# Side-chain swaps in a minibinder against a Halobacteriovorax repeat protein

The target is a tetratrico peptide repeat group 5 domain-containing protein from Halobacteriovorax.

Target sequence: MKSILNKAIELRKSGDYESSLDLLKEELKVSSHDPELNYHAAWACDCLGNESEAAPYYEAAIKNGLIGNDLRDALLGLGSTYRCLGEYDKSLEKLDQALESFPDDKELVVFRTLTLFNLGRHEESYSDLLNLLVDTTDDDGIKGYGEVLKNYSKCLNKVWS

Starting binder: MSESEAERVLYELLKRIVLAILEERERSGRLTAQARQWMEALRSGRYVDLDGLLRYLRRRRRD

Predicted structure:
């Protein structure tokens, strides 16, 4: 199992996503609940652009107790996968779940704003992105206007409506 | 606001954030040749598929 997982990871890193997934599927026949095998199978499907197949693998990995950075990555991956499938409510649910555990994760916020935009919640999307820009910028001028920019993000609803 | 106006505002906000991400990867030596091309395109004002770029970066977060 460990050496098969490592070989599948090496194949994925080299761009051979199909061979990586084939190895993982064979091992999953005997270890179907293994969270890491499911997570890496989802990742291979994701790289192949097969979102329909990736989603159940991500779900299984999370259900079976994936933890730490792998859990964060799986929730993000599933959120992105559901968005690609047009399942925006499910996408938002997974990204919100991830943010409960990783509330300061800026990449999760970015992907959540994409899902909010797809849901038509444009003002929330813009407000969150403006706040993120203020919090991540190296530009001293933007940092100095932080509170003003955050106040403008609240006014976006008035301007658009 | 029209859908195209909403999409343009989203693009401009995301562009600033994505550039910040790419510049951090450059400083830490983790910027791939493909990602550098996208970074240069953004800096020159050319259009880049930011959704696709963000998905690319996510898929390679540990490579």
């Amino acid at each position: 199992m460990k050496s098969i997982l490592n070989k599948a990871i090496e194949l994925r890193k080299s761009g051979d996503y199909e061979s990586s997934l084939d190895l993982l599927k064979e091992e999953l026949k005997v270890s179907s609940h293994d969270p890491e095998l499911n997570y890496h199978a989802a990742w291979a499907c994701d790289c192949l652009g097969n979102e329909s197949e990736a989603a159940p693998y991500y779900e299984a990995a999370i259900k079976n107790g994936l933890i730490g950075n792998d859990l964060r990555d799986a929730l993000l991956g599933l959120g992105s996968t559901y968005r690609c499938l047009g399942e925006y409510d499910k996408s938002l649910e997974k990204l919100d779940q991830a943010l409960e555990s990783f509330p300061d994760d800026k990449e999760l916020v970015v992907f959540r704003t994409l899902t909010l935009f797809n849901l038509g919640r444009h003002e929330e999307s813009y407000s969150d992105l403006l706040n993120l820009l203020v919090d991540t910028t190296d530009d001293d001028g933007i940092k100095g206007y932080g509170e003003v920019l955050k106040n403008y993000s609240k006014c976006l609803n008035k301007v658009w409506s | 606001m029209s859908e195209s106006e909403a999409e343009r505002v989203l693009y401009e906000l995301l562009k600033r954030i994505v550039l910040a991400i790419l510049e951090e990867r450059e400083r830490s030596g983790r910027l791939t040749a493909q990602a550098r091309q996208w970074m240069e395109a953004l800096r020159s004002g050319r259009y880049v598929d930011l959704d696709g770029l963000l998905r690319y970066l996510r898929r390679r977060r540990r490579d």

All structures and effects on binding described here are computed estimates, and none has been measured.

## Helix 3 and the start of helix 1

The first mutant is p.Arg58Trp. Binder Arg58, in helix 3, forms a salt bridge with target Asp46 and lies against Leu76, Gly77, Ser80 and Phe111. Predicted binding is weaker than for the starting design, and no reliable bound arrangement emerges. A rigid, neutral indole probably cannot replace a flexible chain ending in a positive charge.

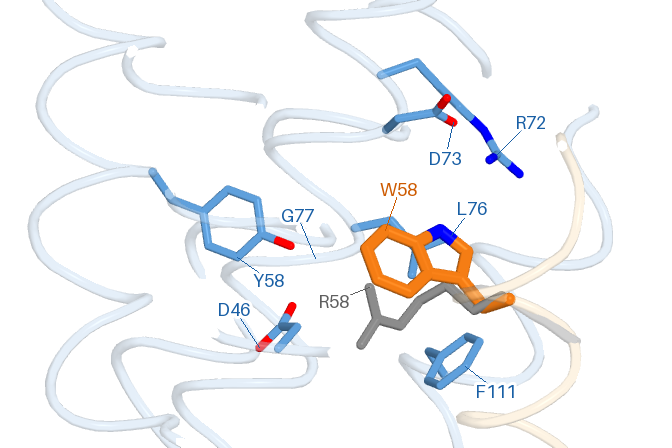
Binder p.Arg58Trp near target Asp46, Leu76 and Phe111, with the old side chain gray, the new one orange and target residues blue. In every panel, a dashed line is a polar contact in that particular model; only those that persist from model to model count as bonds in the text.

In helix 1, p.Ala6Pro + p.Val9Ile replaces an alanine whose backbone hydrogen-bonds to target Tyr126 and a valine with no lasting target contact. The mutant outperforms the start in silico and becomes the incumbent. Pro6 keeps the hydrogen bond and meets target Phe117 and His122, while Ile9 reaches Tyr126 and Trp160. Better coverage of these aromatic rings may explain the gain, though neither swap can be credited separately.

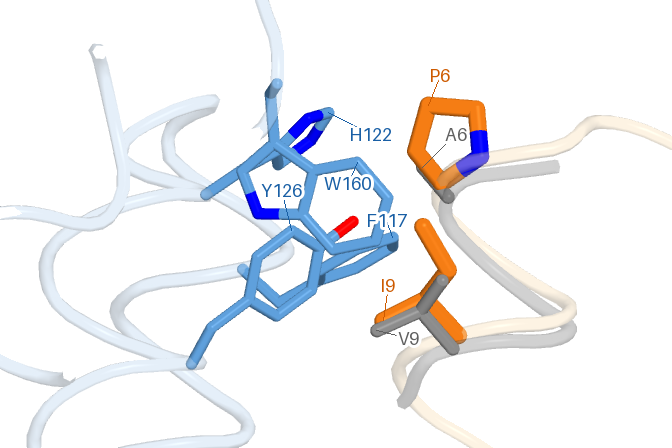
Binder p.Ala6Pro + p.Val9Ile beside target Phe117, His122, Tyr126 and Trp160.

## The C-terminal tail and neighbouring positions

Binder Arg59, changed by p.Arg59Gln, opens the tail, where it hydrogen-bonds to target Trp43 and Asp46, pairs with the Asp46 charge and touches Cys47. Predicted binding is much weaker. Gln59 only grazes these residues, suggesting that the site needs arginine's reach, its charge or both.

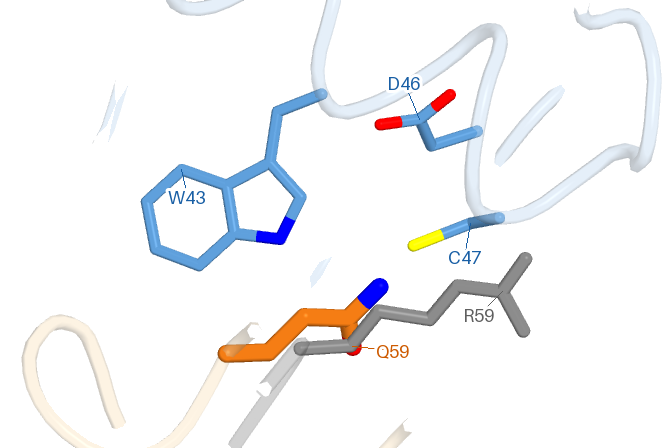
Binder p.Arg59Gln with target Trp43, Asp46 and Cys47.

The swap p.Asp63Trp alters the binder's terminal residue, which rests against target Lys13. This mutant underperforms the incumbent in silico by a wide margin. Trp63 lies against target Glu107 instead, so the large ring may draw the tail away from its previous seat.

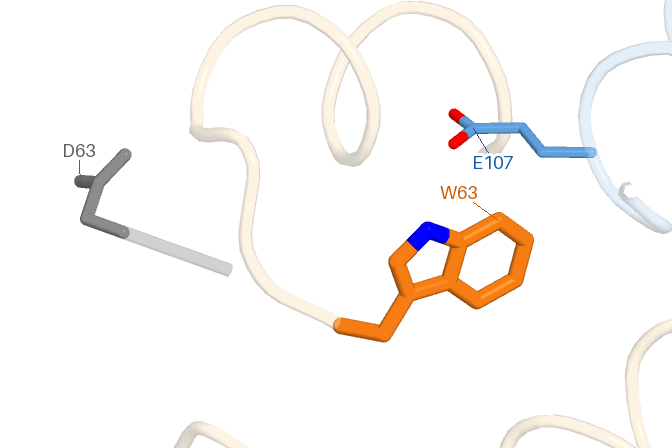
Binder p.Asp63Trp and target Glu107, with the old binder superimposed on the new pose.

With p.Arg55His + p.Arg58Tyr, helix 3 gives up Arg55, which pairs with target Glu51 and touches Cys84, and Arg58, a partner of target Asp46. The result is far weaker predicted binding. His55 hydrogen-bonds to target Ser80, and binder Tyr58 to the backbone of Asp73 and Gly77. These neutral bonds apparently do not repay the lost salt bridges, although each swap's share is unknown.

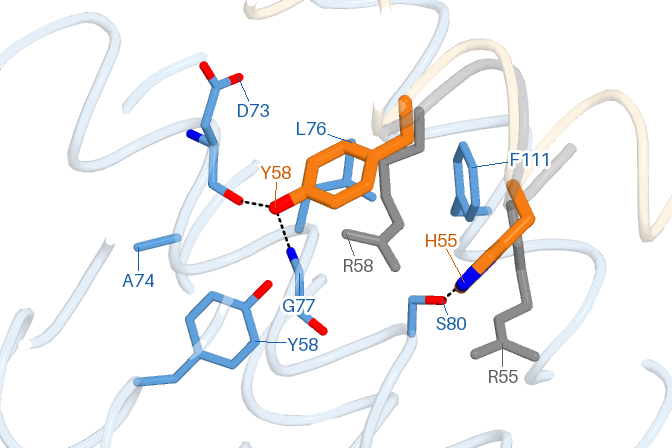
Binder p.Arg55His + p.Arg58Tyr near target Asp73, Leu76, Gly77 and Ser80.

Returning to the terminus, p.Asp63Ser replaces the aspartate beside target Lys13. Predicted binding is essentially unchanged, and the incumbent stays. Ser63 holds no consistent contact. The aspartate thus seems dispensable, and tryptophan's penalty more likely reflects its bulk than the missing charge.

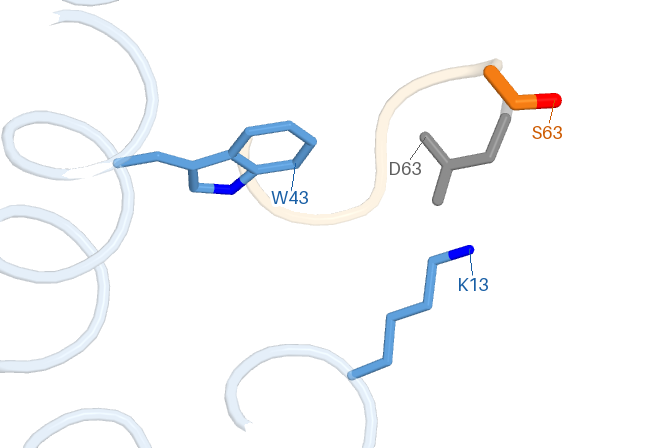
Binder p.Asp63Ser near target Lys13 and Trp43.

Next comes p.Leu13Val + p.Arg61Val. Leu13 of helix 1 sits against target Tyr126 and Leu129; Arg61 of the tail hydrogen-bonds to target Tyr39, lies on Trp43 and pairs with Asp73. In silico the mutant underperforms badly, and its placement on the target is uncertain. Lost nonpolar reach, lost charge or both could be responsible.

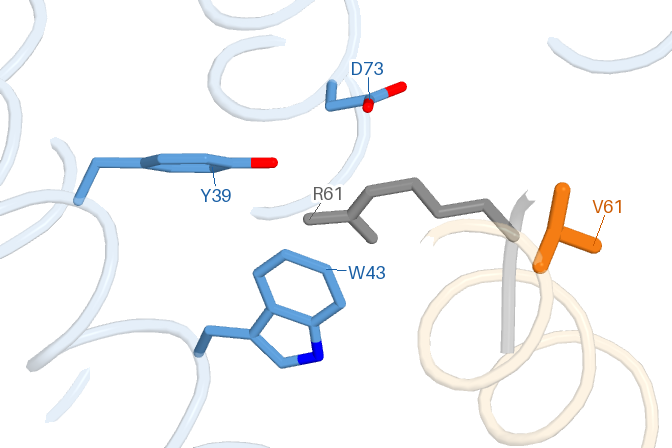
Binder p.Arg61Val with target Tyr39, Trp43 and Asp73.

## Packing along helices 1 and 3

The mutant p.Ile17Leu + p.Arg58Tyr changes a helix 1 residue touching target Leu132 and Leu133, together with the arginine bridging to target Asp46. Again, predicted binding is much weaker. Leu17 keeps its neighbours and adds target Leu129, while binder Tyr58 bonds to the backbone of Asp73 and Gly77 without a salt bridge. Since every mutant lacking Arg58 fares poorly, tyrosine is the likelier cause, but leucine's own effect remains unresolved.

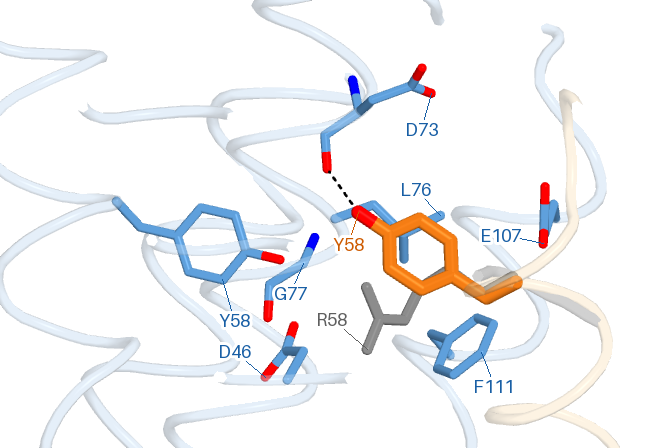
Binder p.Arg58Tyr among target Asp46, Asp73, Leu76 and Gly77.

Binder Ile9 contacts target Tyr126 and Trp160, and p.Ile9Phe makes it aromatic. The mutant underperforms in silico. Phe9 retains Tyr126 but loses Trp160, and new contacts from binder Leu10 do not appear to compensate. A flat ring may fit here less well than a branched aliphatic chain.

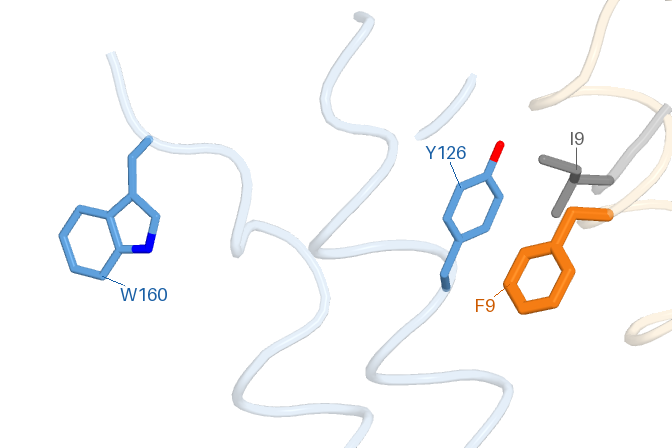
Binder p.Ile9Phe beside target Tyr126 and Trp160.

In helix 3, p.Leu54Ala shortens a side chain nestled against target Val110 and Phe111. Predicted binding becomes far weaker, with no dependable docking arrangement. A methyl group presumably leaves this hydrophobic patch poorly covered.

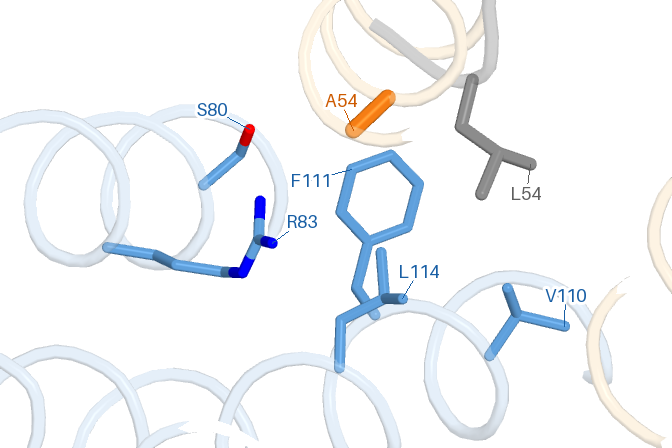
Binder p.Leu54Ala near target Val110, Phe111 and Leu114.

The swap p.Ile17Val trims one carbon from the binder residue facing target Leu132 and Leu133. This mutant strongly outperforms the incumbent in silico and replaces it. Val17 keeps both leucines and adds Leu129. Farther along helix 1, Ala20 meets target Thr136, Ile21 meets target Lys106, and Arg25 pairs with target Glu107. The smaller side chain may let the helix settle more closely, outweighing losses that include binder Asp51's salt bridge to target Arg83.

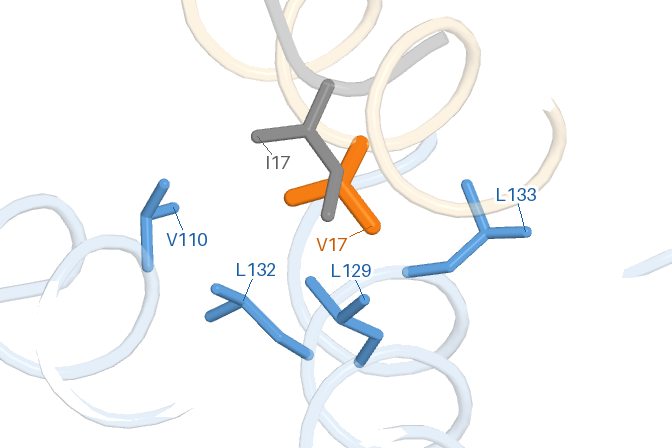
Binder p.Ile17Val with target Val110, Leu129, Leu132 and Leu133.

Another shortening, p.Leu57Val, affects the helix 3 residue lying against target Glu107. Here predicted binding is much weaker. Val57 scarcely reaches Glu107, and binder Ile21 and Glu24 lose hold of target Lys106, although the Asp51 salt bridge returns. Leucine may support the seating of both helices; valine's lower helix propensity could also matter.

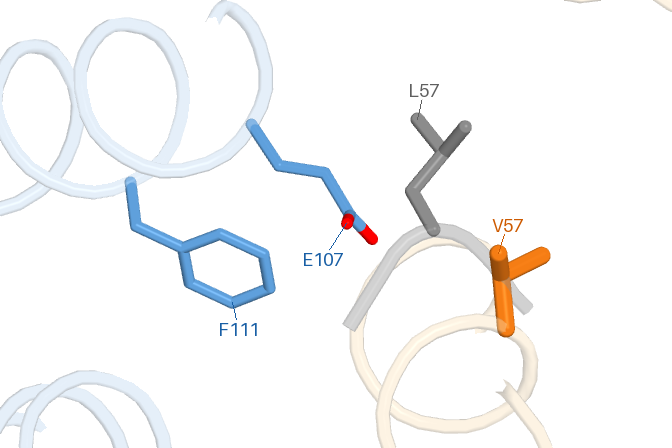
Binder p.Leu57Val beside target Glu107 and Phe111.

## Tail arginine and the middle and end of helix 1

Both swaps in p.Arg27Lys + p.Arg61Lys conserve charge. In the incumbent, Arg27 of helix 1 pairs with target Asp138, and Arg61 with target Asp70. The mutant underperforms in silico. Lys27 keeps its salt bridge, but Lys61 lies against target Trp43 and Asp73 without one. The binder also shifts, breaking helix 1's links to target Lys106 and Glu107. Charge alone therefore seems insufficient at one or both positions.

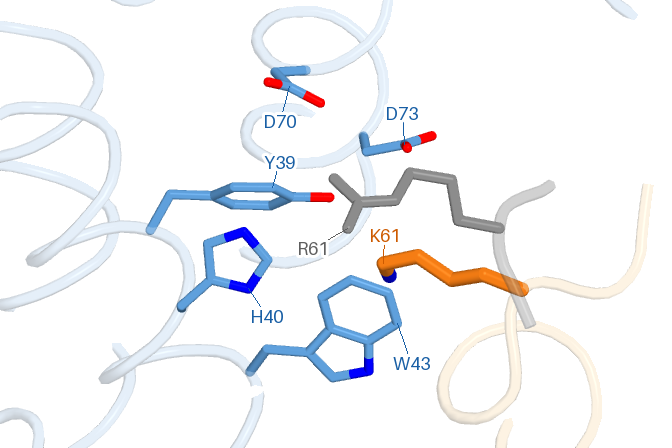
Binder p.Arg61Lys near target Trp43, Asp70 and Asp73.

Leu14 in helix 1 only brushes target Val110, Leu114 and Leu129, and p.Leu14Arg gives it a charge. Predicted binding is far weaker, and the model finds no convincing placement. Even a lightly contacting position may be too enclosed by nonpolar groups to accept arginine.

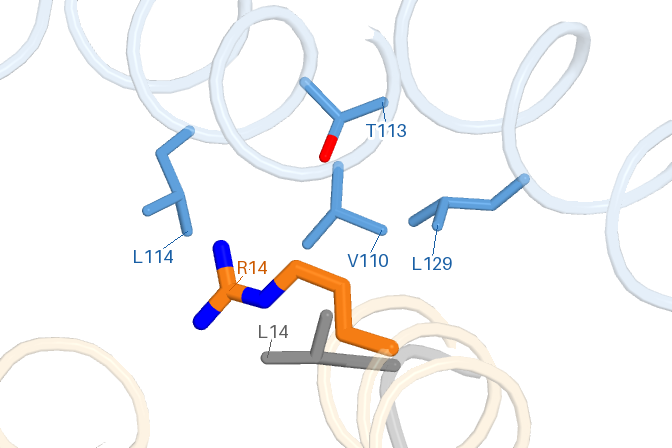
Binder p.Leu14Arg facing target Val110, Leu114 and Leu129.

With p.Arg61Gln, the binder arginine paired with target Asp70 is changed on its own. Weaker predicted binding follows. Gln61 hydrogen-bonds to target Glu107 instead, while binder Leu57 loses that residue and binder Arg58 loses a backbone hydrogen bond to target Arg72. Arginine probably helps anchor the tail at the target's aspartates, consistent with the valine and lysine mutants.

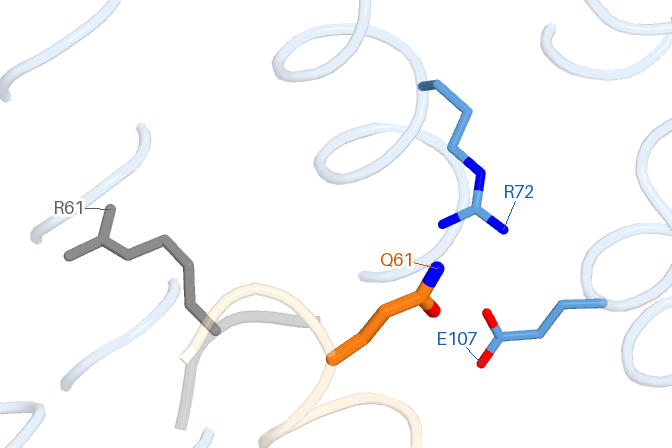
Binder p.Arg61Gln near target Arg72 and Glu107, with the old binder superimposed on the new pose.

The swap p.Val18Leu lengthens a helix 1 residue that has no persistent target contact. The mutant outperforms the incumbent in silico and takes its place. Leu18 just skims target Val110, and binder Glu24 gains packing against target Lys106. These small changes do not clearly explain the gain, which might partly reflect leucine's greater helix propensity.

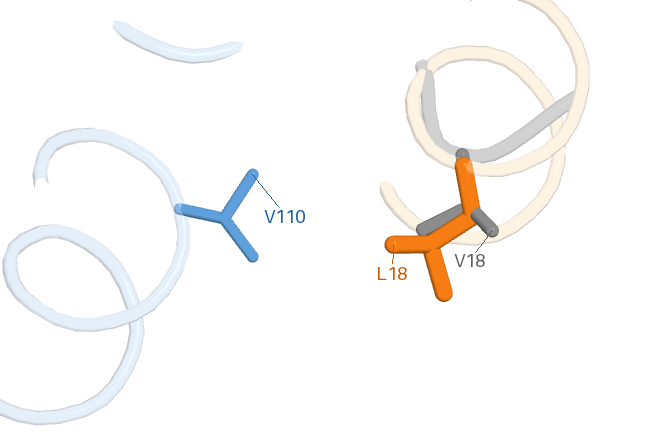
Binder p.Val18Leu and target Val110.

## The whole interface

The best design carries p.Ala6Pro + p.Val9Ile + p.Ile17Val + p.Val18Leu. Its predicted binding is much stronger than that of the start, and its interface is modelled with confidence.

Final binder: MSESEPERILYELLKRVLLAILEERERSGRLTAQARQWMEALRSGRYVDLDGLLRYLRRRRRD

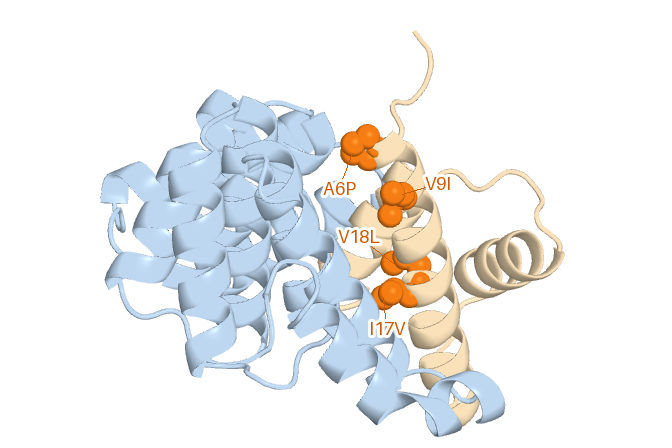
The final complex, with the target pale blue, the binder pale orange and side chains differing from the start as orange spheres.

Along helix 1, the predictions favor closely fitted nonpolar side chains. Binder Pro6, Ile9, Leu10 and Leu13 cover target Phe117, His122, Tyr126 and Leu129, and Val17 meets Leu129, Leu132 and Leu133. Valine is preferred to isoleucine at binder position 17, and leucine to valine at 18. The helix then turns polar, with Glu24, Arg25 and Arg27 pairing with target Lys106, Glu107 and Asp138, respectively. In helix 3, binder Leu54 and Leu57 appear to need their length to reach target Phe111 and Glu107.

Toward the tail, the predictions favor arginine at binder positions 58 and 59 for target Asp46, and at 61 for target Asp70. They disfavor neutral replacements for these arginines, shorter side chains at 54 and 57, arginine at 14, phenylalanine at 9 and tryptophan at 63, where a small polar residue suffices.